Engineer: The target is a C1q domain-containing protein from Mytilus: MRAATLQTFLHLQQQIDNSTEQVVMTAHPSSSSTKTGIIKFDNVAFSVGIANLSAFKSSGKFVCEKEGLYLFSVSIVSATNHAYFSMYQNNNVLSYTYIGYNSNNPSTLRYTGTAVHALQLRLNDSVWVYYDVPFHVESGFWSTFTIAKIK

The starting minibinder is: NNSSDEDEEVDKQIAATFKSFLKTALKEMKSQLKSGQLSKKEEKSYKKMVKEIKQALKSDDLKDLRKFIKKNAKSFGKVNPHYQKFLDHVMKMN

Structure prediction before any mutation:
Amino acid sequence: MRAATLQTFLHLQQQIDNSTEQVVMTAHPSSSSTKTGIIKFDNVAFSVGIANLSAFKSSGKFVCEKEGLYLFSVSIVSATNHAYFSMYQNNNVLSYTYIGYNSNNPSTLRYTGTAVHALQLRLNDSVWVYYDVPFHVESGFWSTFTIAKIK
Amino acid sequence: NNSSDEDEEVDKQIAATFKSFLKTALKEMKSQLKSGQLSKKEEKSYKKMVKEIKQALKSDDLKDLRKFIKKNAKSFGKVNPHYQKFLDHVMKMN
């Protein structure tokens, strides 16, 4: 009777604890930029489970607050010939992504480069996206950084 | 009587689960306030409820904690849909 009630609430508490480990974010650049450095996806359209969101907006680095397995997706639109970007975990390069090239009429064309990574993150690991060459990053809904904690 | 002592200990443990729920909800509401995704109306409601949860957490009494959770069950359900089964059982409790 009372013992069954206690077991019910312990079980339901565990289900809640599991669900509150969610970490998700969808973000875009708020303005277009042609620079080198860390790409800032500072316009956060949706976020769950990230306490220090202001640090992400200012630094461009996602800093892990809940350890686990994550999926990251970066999609960048650019009109710059030979544009490419890199993704990092801490100080280690994960990948380079070539966006596009057209020798005939580069100023009128847009290309999209997309990188997807599954990453095991420890507390305070950082994930960030870098301009390897100066290129135009199309802002707004054209370019997207997505984070999802799988486990 | 011996069953009264055992019931009191079980009630303390049930109250601990209610406090754990309130601490979880408090942490999540603070996180949502920092996210910038809440409307102005939602921000006001969350700030008020955060203060009320902090006050409720000062009690260890099962009846007090249950009363607070029941009073605010609709609001808690809006914070996170995964809370609903817990809230339903709090309301059905004998």
């Amino acid at each position: 009777m009372r013992a069954a009630t206690l077991q019910t609430f312990l079980h339901l508490q565990q289900q809640i604890d599991n669900s509150t480990e969610q970490v998700v974010m969808t973000a875009h650049p708020s303005s277009s930029s042609t620079k080198t450095g860390i790409i800032k996806f500072d316009n956060v359209a949706f976020s769950v489970g990230i306490a220090n969101l202001s640090a992400f907006k200012s630094s461009g680095k996602f800093v892990c607050e809940k350890e686990g397995l994550y999926l990251f997706s970066v999609s960048i639109v650019s009109a710059t010939n030979h544009a490419y970007f890199s993704m990092y975990q801490n100080n280690n390069v994960l990948s380079y992504t070539y966006i596009g090239y057209n020798s005939n009429n580069p100023s009128t064309l847009r290309y999209t480069g997309t990188a997807v990574h599954a990453l095991q993150l420890r507390l305070n690991d950082s994930v960030w996206v870098y301009y390897d060459v100066p290129f135009h990053v199309e802002s707004g809904f054209w370019s997207t950084f997505t984070i999802a904690k799988i486990k | 009587n011996n069953s009264s002592d055992e019931d009191e200990e079980v009630d303390k443990q049930i109250a601990a689960t209610f406090k754990s729920f309130l601490k979880t909800a408090l942490k999540e509401m603070k996180s949502q306030l920092k996210s910038g995704q809440l409307s102005k109306k939602e921000e006001k409601s969350y700030k008020k409820m955060v203060k009320e949860i902090k006050q409720a957490l000062k009690s260890d009494d099962l009846k007090d904690l249950r009363k607070f959770i029941k009073k605010n069950a609709k609001s808690f359900g809006k914070v996170n849909p995964h809370y609903q089964k817990f809230l339903d059982h709090v309301m059905k409790m004998n």

All structures here, and all verdicts on whether a mutation helps, hurts or leaves binding alone, are computed rather than measured.

What does Ile14Leu/Gln37Ser do to the binder?

Analyst: It is predicted to be neutral. In the binder's first helix, leucine covers the target's Thr5, Leu6 and Phe9 as isoleucine did, so either hydrophobic shape seems to fit. Loop residue Gln37 only grazed the target, leaving serine little to lose.

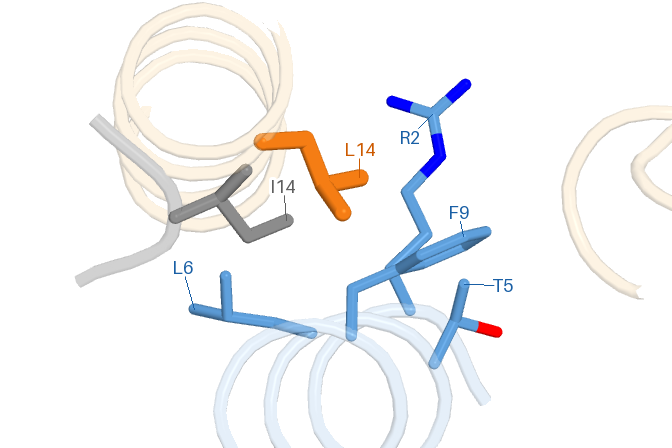
Ile14Leu beside target Thr5, Leu6 and Phe9, with the old side chain gray, the new one orange and target residues blue. Throughout, dashed lines are the polar contacts of just the one model drawn; a bond that most other predictions lack is treated as absent in the text.

Engineer: What about Asp7Ser/Lys85Arg/Phe86Thr?

Analyst: This is predicted to be strongly deleterious, with no reliable pose. Asp7 formed a salt bridge with target Arg2, and Phe86, in the fourth helix, lay against target Phe9, Leu12 and Ile16. Losing the charge or the ring could each matter. Lys85 made only marginal contact.

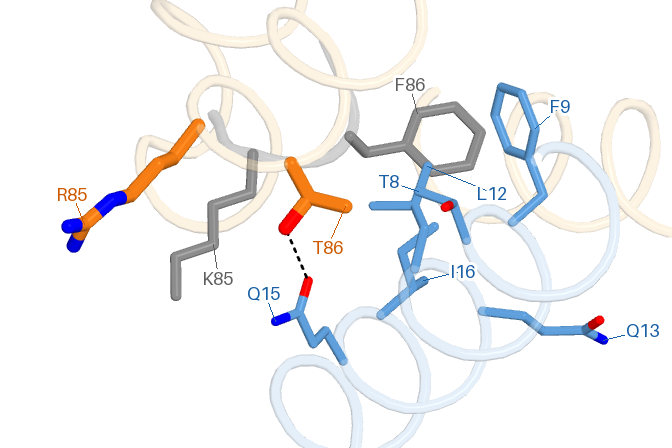
Phe86Thr and Lys85Arg near target Phe9, Leu12, Gln15 and Ile16.

Engineer: And Asp7Gln/Gln13Val?

Analyst: The pair is predicted to be deleterious. Gln7 still touches target Arg2 but cannot form the salt bridge, while Val13 keeps the contact with target Leu6. The missing charge is a plausible cause, though neither mutation is isolated.

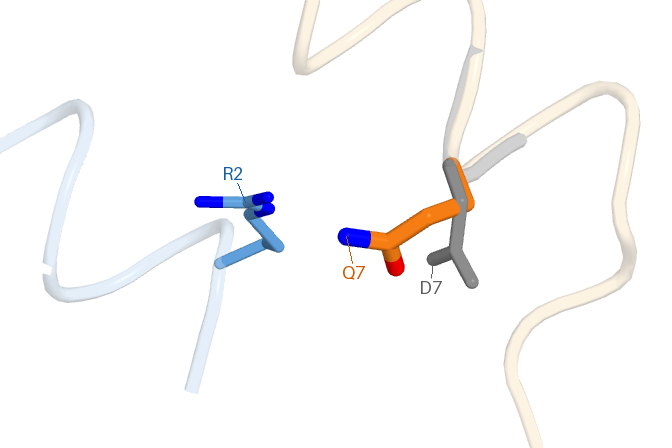
Asp7Gln beside target Arg2, with the old binder overlaid on the new pose.

Engineer: How does Gln32Asn/Gln37Glu/His82Leu fare?

Analyst: The predicted effect is neutral. Glu37 reaches target Leu53 and forms a salt bridge with target Lys57. In the fourth helix, His82 rested on target Ser19, whereas leucine only brushes it and Ile16. Gain and loss may cancel. Position 32 stays out of contact.

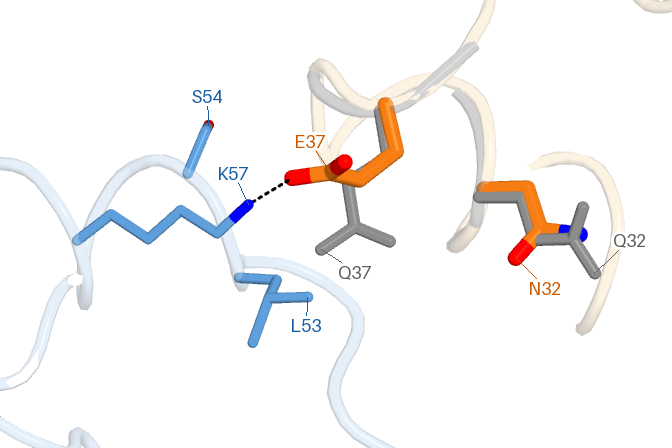
Gln37Glu and Gln32Asn, with target Leu53, Ser54 and Lys57.

Engineer: What happens with Ile14Asn/Thr24Leu?

Analyst: It is predicted to be severely deleterious, and no trustworthy pose emerges. Asparagine puts a polar amide where isoleucine covered target Leu6 and Phe9, a likely cost given that leucine was tolerated. Leu24 might also crowd target Thr20, which the smaller threonine touched.

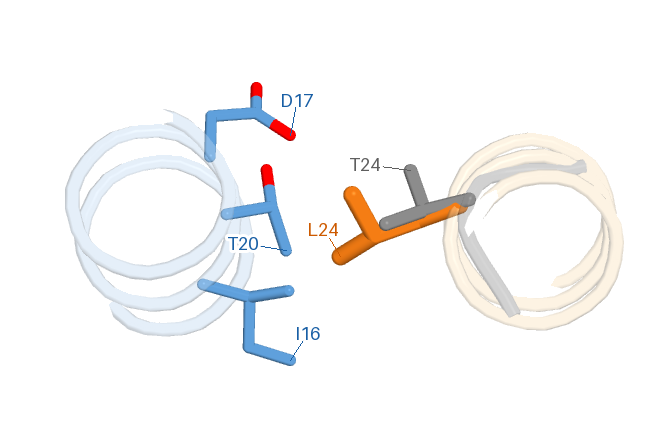
Thr24Leu overlaid on the earlier pose, near target Ile16, Asp17 and Thr20.

Engineer: What of Ser20Val/Lys85Trp?

Analyst: These are predicted to be neutral together. Val20 stays against target Gln13 but gives up serine's hydrogen bond, which binder Thr24 now supplies instead. Trp85 settles on target Leu12, which lysine merely skimmed, without net benefit.

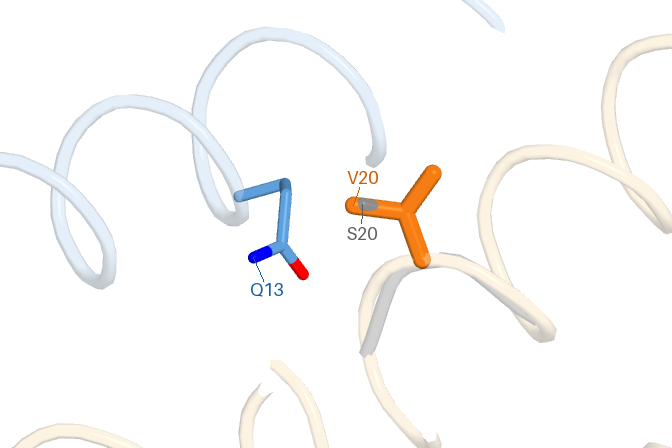
Ser20Val beside target Gln13.

Engineer: And Glu28Arg/Phe86Arg?

Analyst: The prediction is strongly deleterious, with no dependable pose. Glu28 hardly reached target Thr20, so suspicion falls mainly on Arg86, which brings a charge to the hydrophobic patch of target Phe9, Leu12 and Ile16.

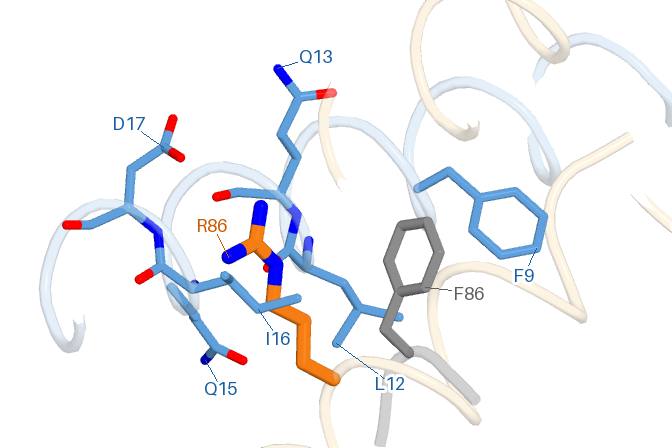
Phe86Arg overlaid on the earlier pose, near target Phe9, Leu12 and Ile16.

Engineer: What comes of Asp7Ala/Lys85Trp/Val90Ile?

Analyst: The set is predicted to be deleterious, and its pose is uncertain. Alanine cannot pair with target Arg2, and isoleucine adds bulk where Val90 already met target Phe9. Trp85 was tolerated earlier, making the other mutations likelier causes.

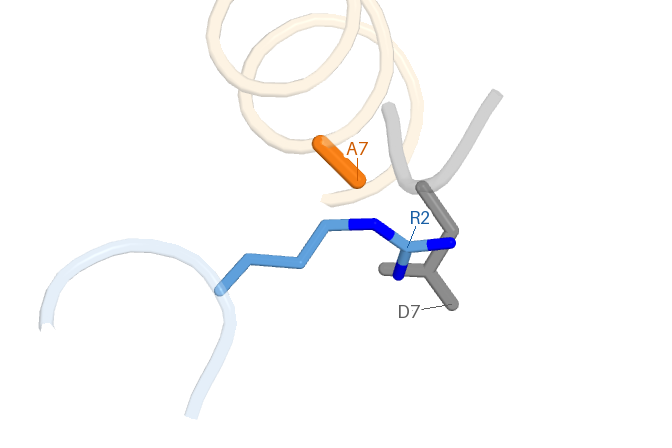
Asp7Ala beside target Arg2.

Engineer: How about Thr17Val/His82Val?

Analyst: This is predicted to be beneficial, and becomes the parent. Val17 trades threonine's hydroxyl for a methyl, keeping target Phe9 and Leu10 and adding Gln13. Val82 keeps target Ser19 and adds Ile16. Both plausibly suit the target helix's nonpolar face, but the credit cannot be divided.

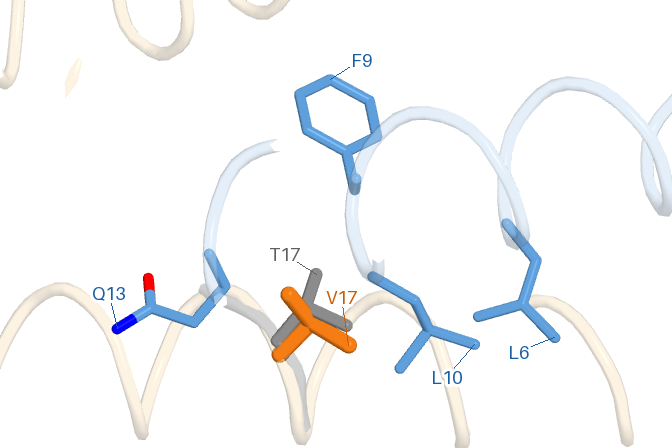
Thr17Val among target Leu6, Phe9, Leu10 and Gln13.

Engineer: What does Val17Phe/Phe86Tyr do to that parent?

Analyst: It is predicted to be deleterious. Phe17 retains target Phe9 and Leu10 but exchanges Gln13 for Leu6, and binder Ile14 slips off target Thr5, perhaps displaced by the ring. Tyr86 keeps phenylalanine's partners, though its hydroxyl may sit poorly among the hydrophobic ones.

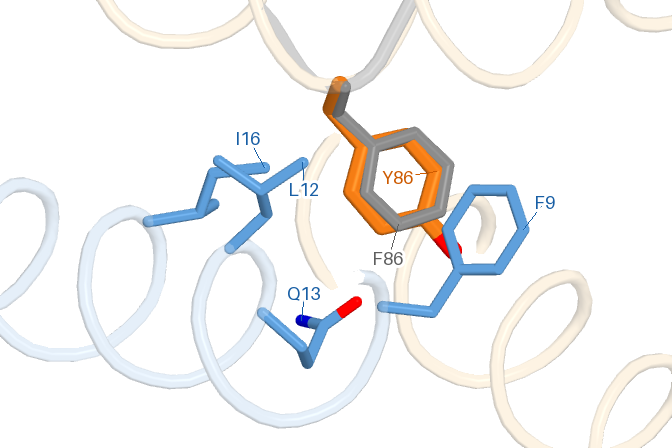
Phe86Tyr against target Phe9, Leu12, Gln13 and Ile16.

Engineer: And Lys30Leu/Tyr83Phe?

Analyst: Here the prediction is neutral. Neither side chain at position 30 holds the target. In the fourth helix, Phe83 leans on target Ile16 as tyrosine did, suggesting the hydroxyl is dispensable.

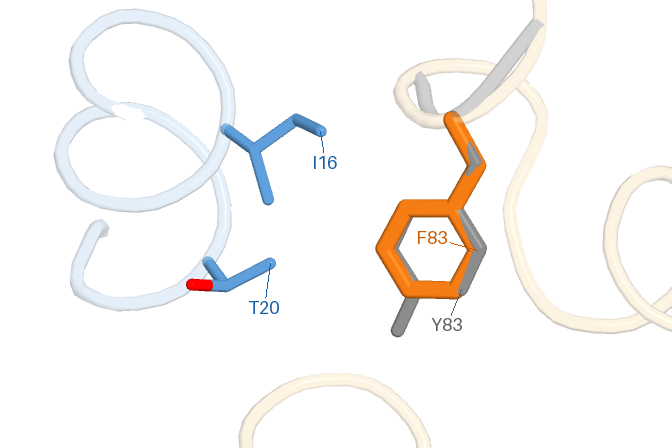
Tyr83Phe near target Ile16 and Thr20.

Engineer: What about Lys27His/Tyr83Phe?

Analyst: That too is predicted to be neutral. Lys27 had no lasting contact, and histidine just grazes target Lys66. Phe83 again meets target Ile16. Binder Ser31 and Lys34 reach target Ala51, to no overall advantage.

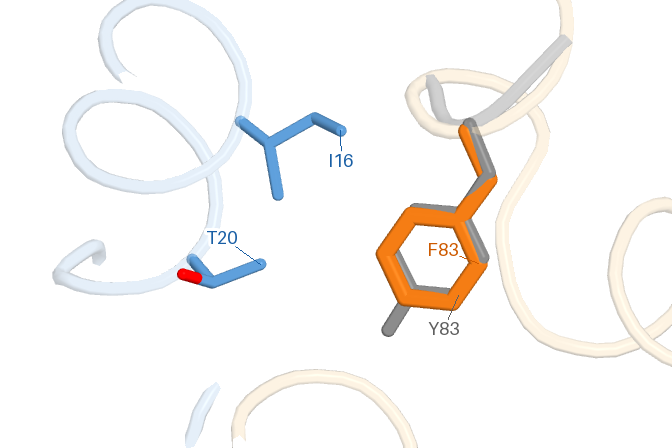
Tyr83Phe with target Ile16 and Thr20.

Engineer: How does Lys27His/Lys34Ala/Lys70Arg turn out?

Analyst: It is predicted to be strongly beneficial, and is carried forward. None of these lysines held the target in the parent. Now His27 rests on target Ala51 and hydrogen-bonds to Glu65, while Ala34 meets target Leu53. Binder Lys30 and Ser31 also settle on the target's Gly49 to Ala51 loop. Arg70, in the third helix, stays clear.

His27 brought no gain in the previous round, so the small alanine may be what lets the first helix approach this second patch, though that remains an inference.

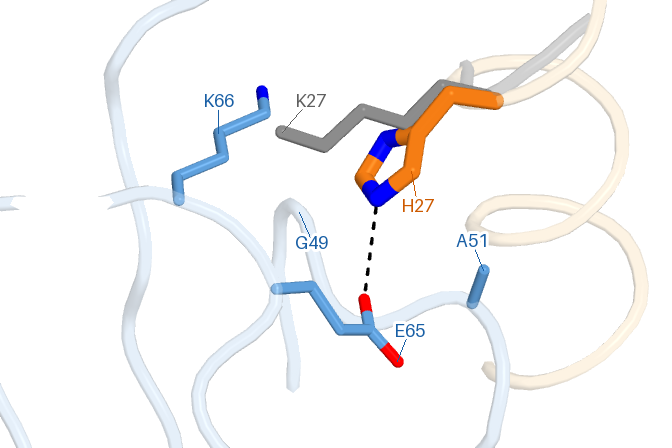
Lys27His near target Gly49, Ala51, Glu65 and Lys66.

Engineer: What does Asp11Tyr/Phe86Tyr do?

Analyst: The pair is predicted to be highly deleterious. Tyr11 touches target Arg2 but forfeits aspartate's salt bridge, and binder Val10 loses target Leu6. Tyr86 again preserves phenylalanine's contacts, yet both variants carrying it fall behind, so its hydroxyl remains suspect.

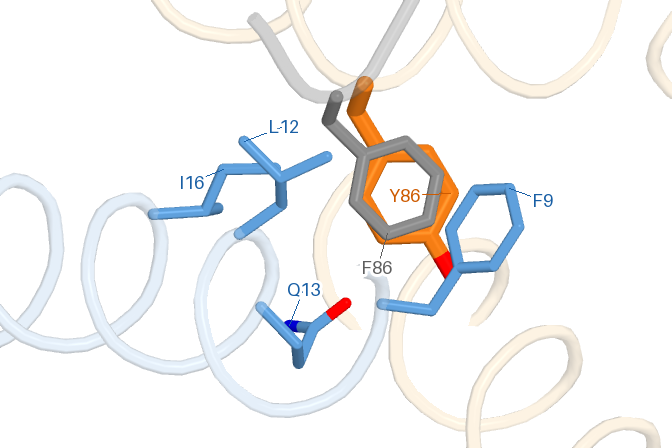
Phe86Tyr beside target Phe9, Leu12, Gln13 and Ile16.

Engineer: And Lys23Arg/Tyr83Phe?

Analyst: This is predicted to be beneficial, and both mutations are kept. Position 23 has no stable target contact before or after, Phe83 stays on target Ile16, and binder Thr24 newly touches Ile16. Since Phe83 appeared in neutral rounds earlier, the contacts do not really explain the gain.

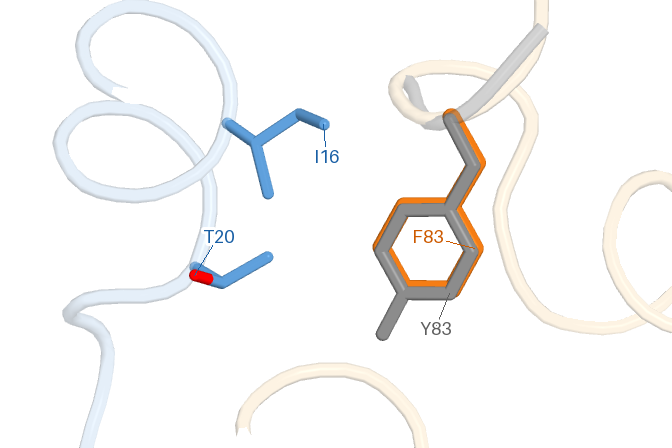
Tyr83Phe alongside target Ile16 and Thr20.

Engineer: Which design is best overall?

Analyst: The one carrying Thr17Val/Lys23Arg/Lys27His/Lys34Ala/Lys70Arg/His82Val/Tyr83Phe, predicted to bind far better than the start, with a confidently modelled interface: NNSSDEDEEVDKQIAAVFKSFLRTALHEMKSQLASGQLSKKEEKSYKKMVKEIKQALKSDDLKDLRKFIRKNAKSFGKVNPVFQKFLDHVMKMN

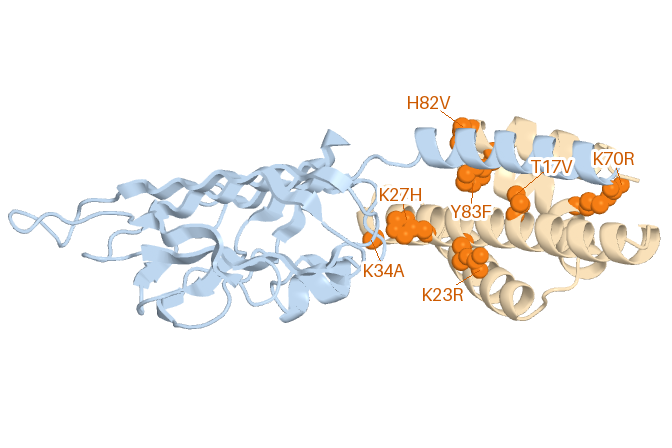
The final complex, with the target pale blue, the binder pale orange and side chains that differ from the start as orange spheres.

Engineer: What does this target want from a binder?

Analyst: The predictions favor nonpolar cover for the target's Leu6, Phe9, Leu10, Leu12 and Ile16. On the binder, that means isoleucine or leucine at 14, valine at 17 and 82, and phenylalanine at 86, with an aromatic ring at 83. They also favor Asp7 and Asp11 pairing with target Arg2, and a second patch where binder His27 bonds to target Glu65 and little Ala34 meets target Leu53.

They argue against removing either aspartate, placing polar or charged groups at 14 or 86, even tyrosine's hydroxyl, and adding bulk at 17. Because the mutations always came in groups, these preferences are inferred rather than individually established.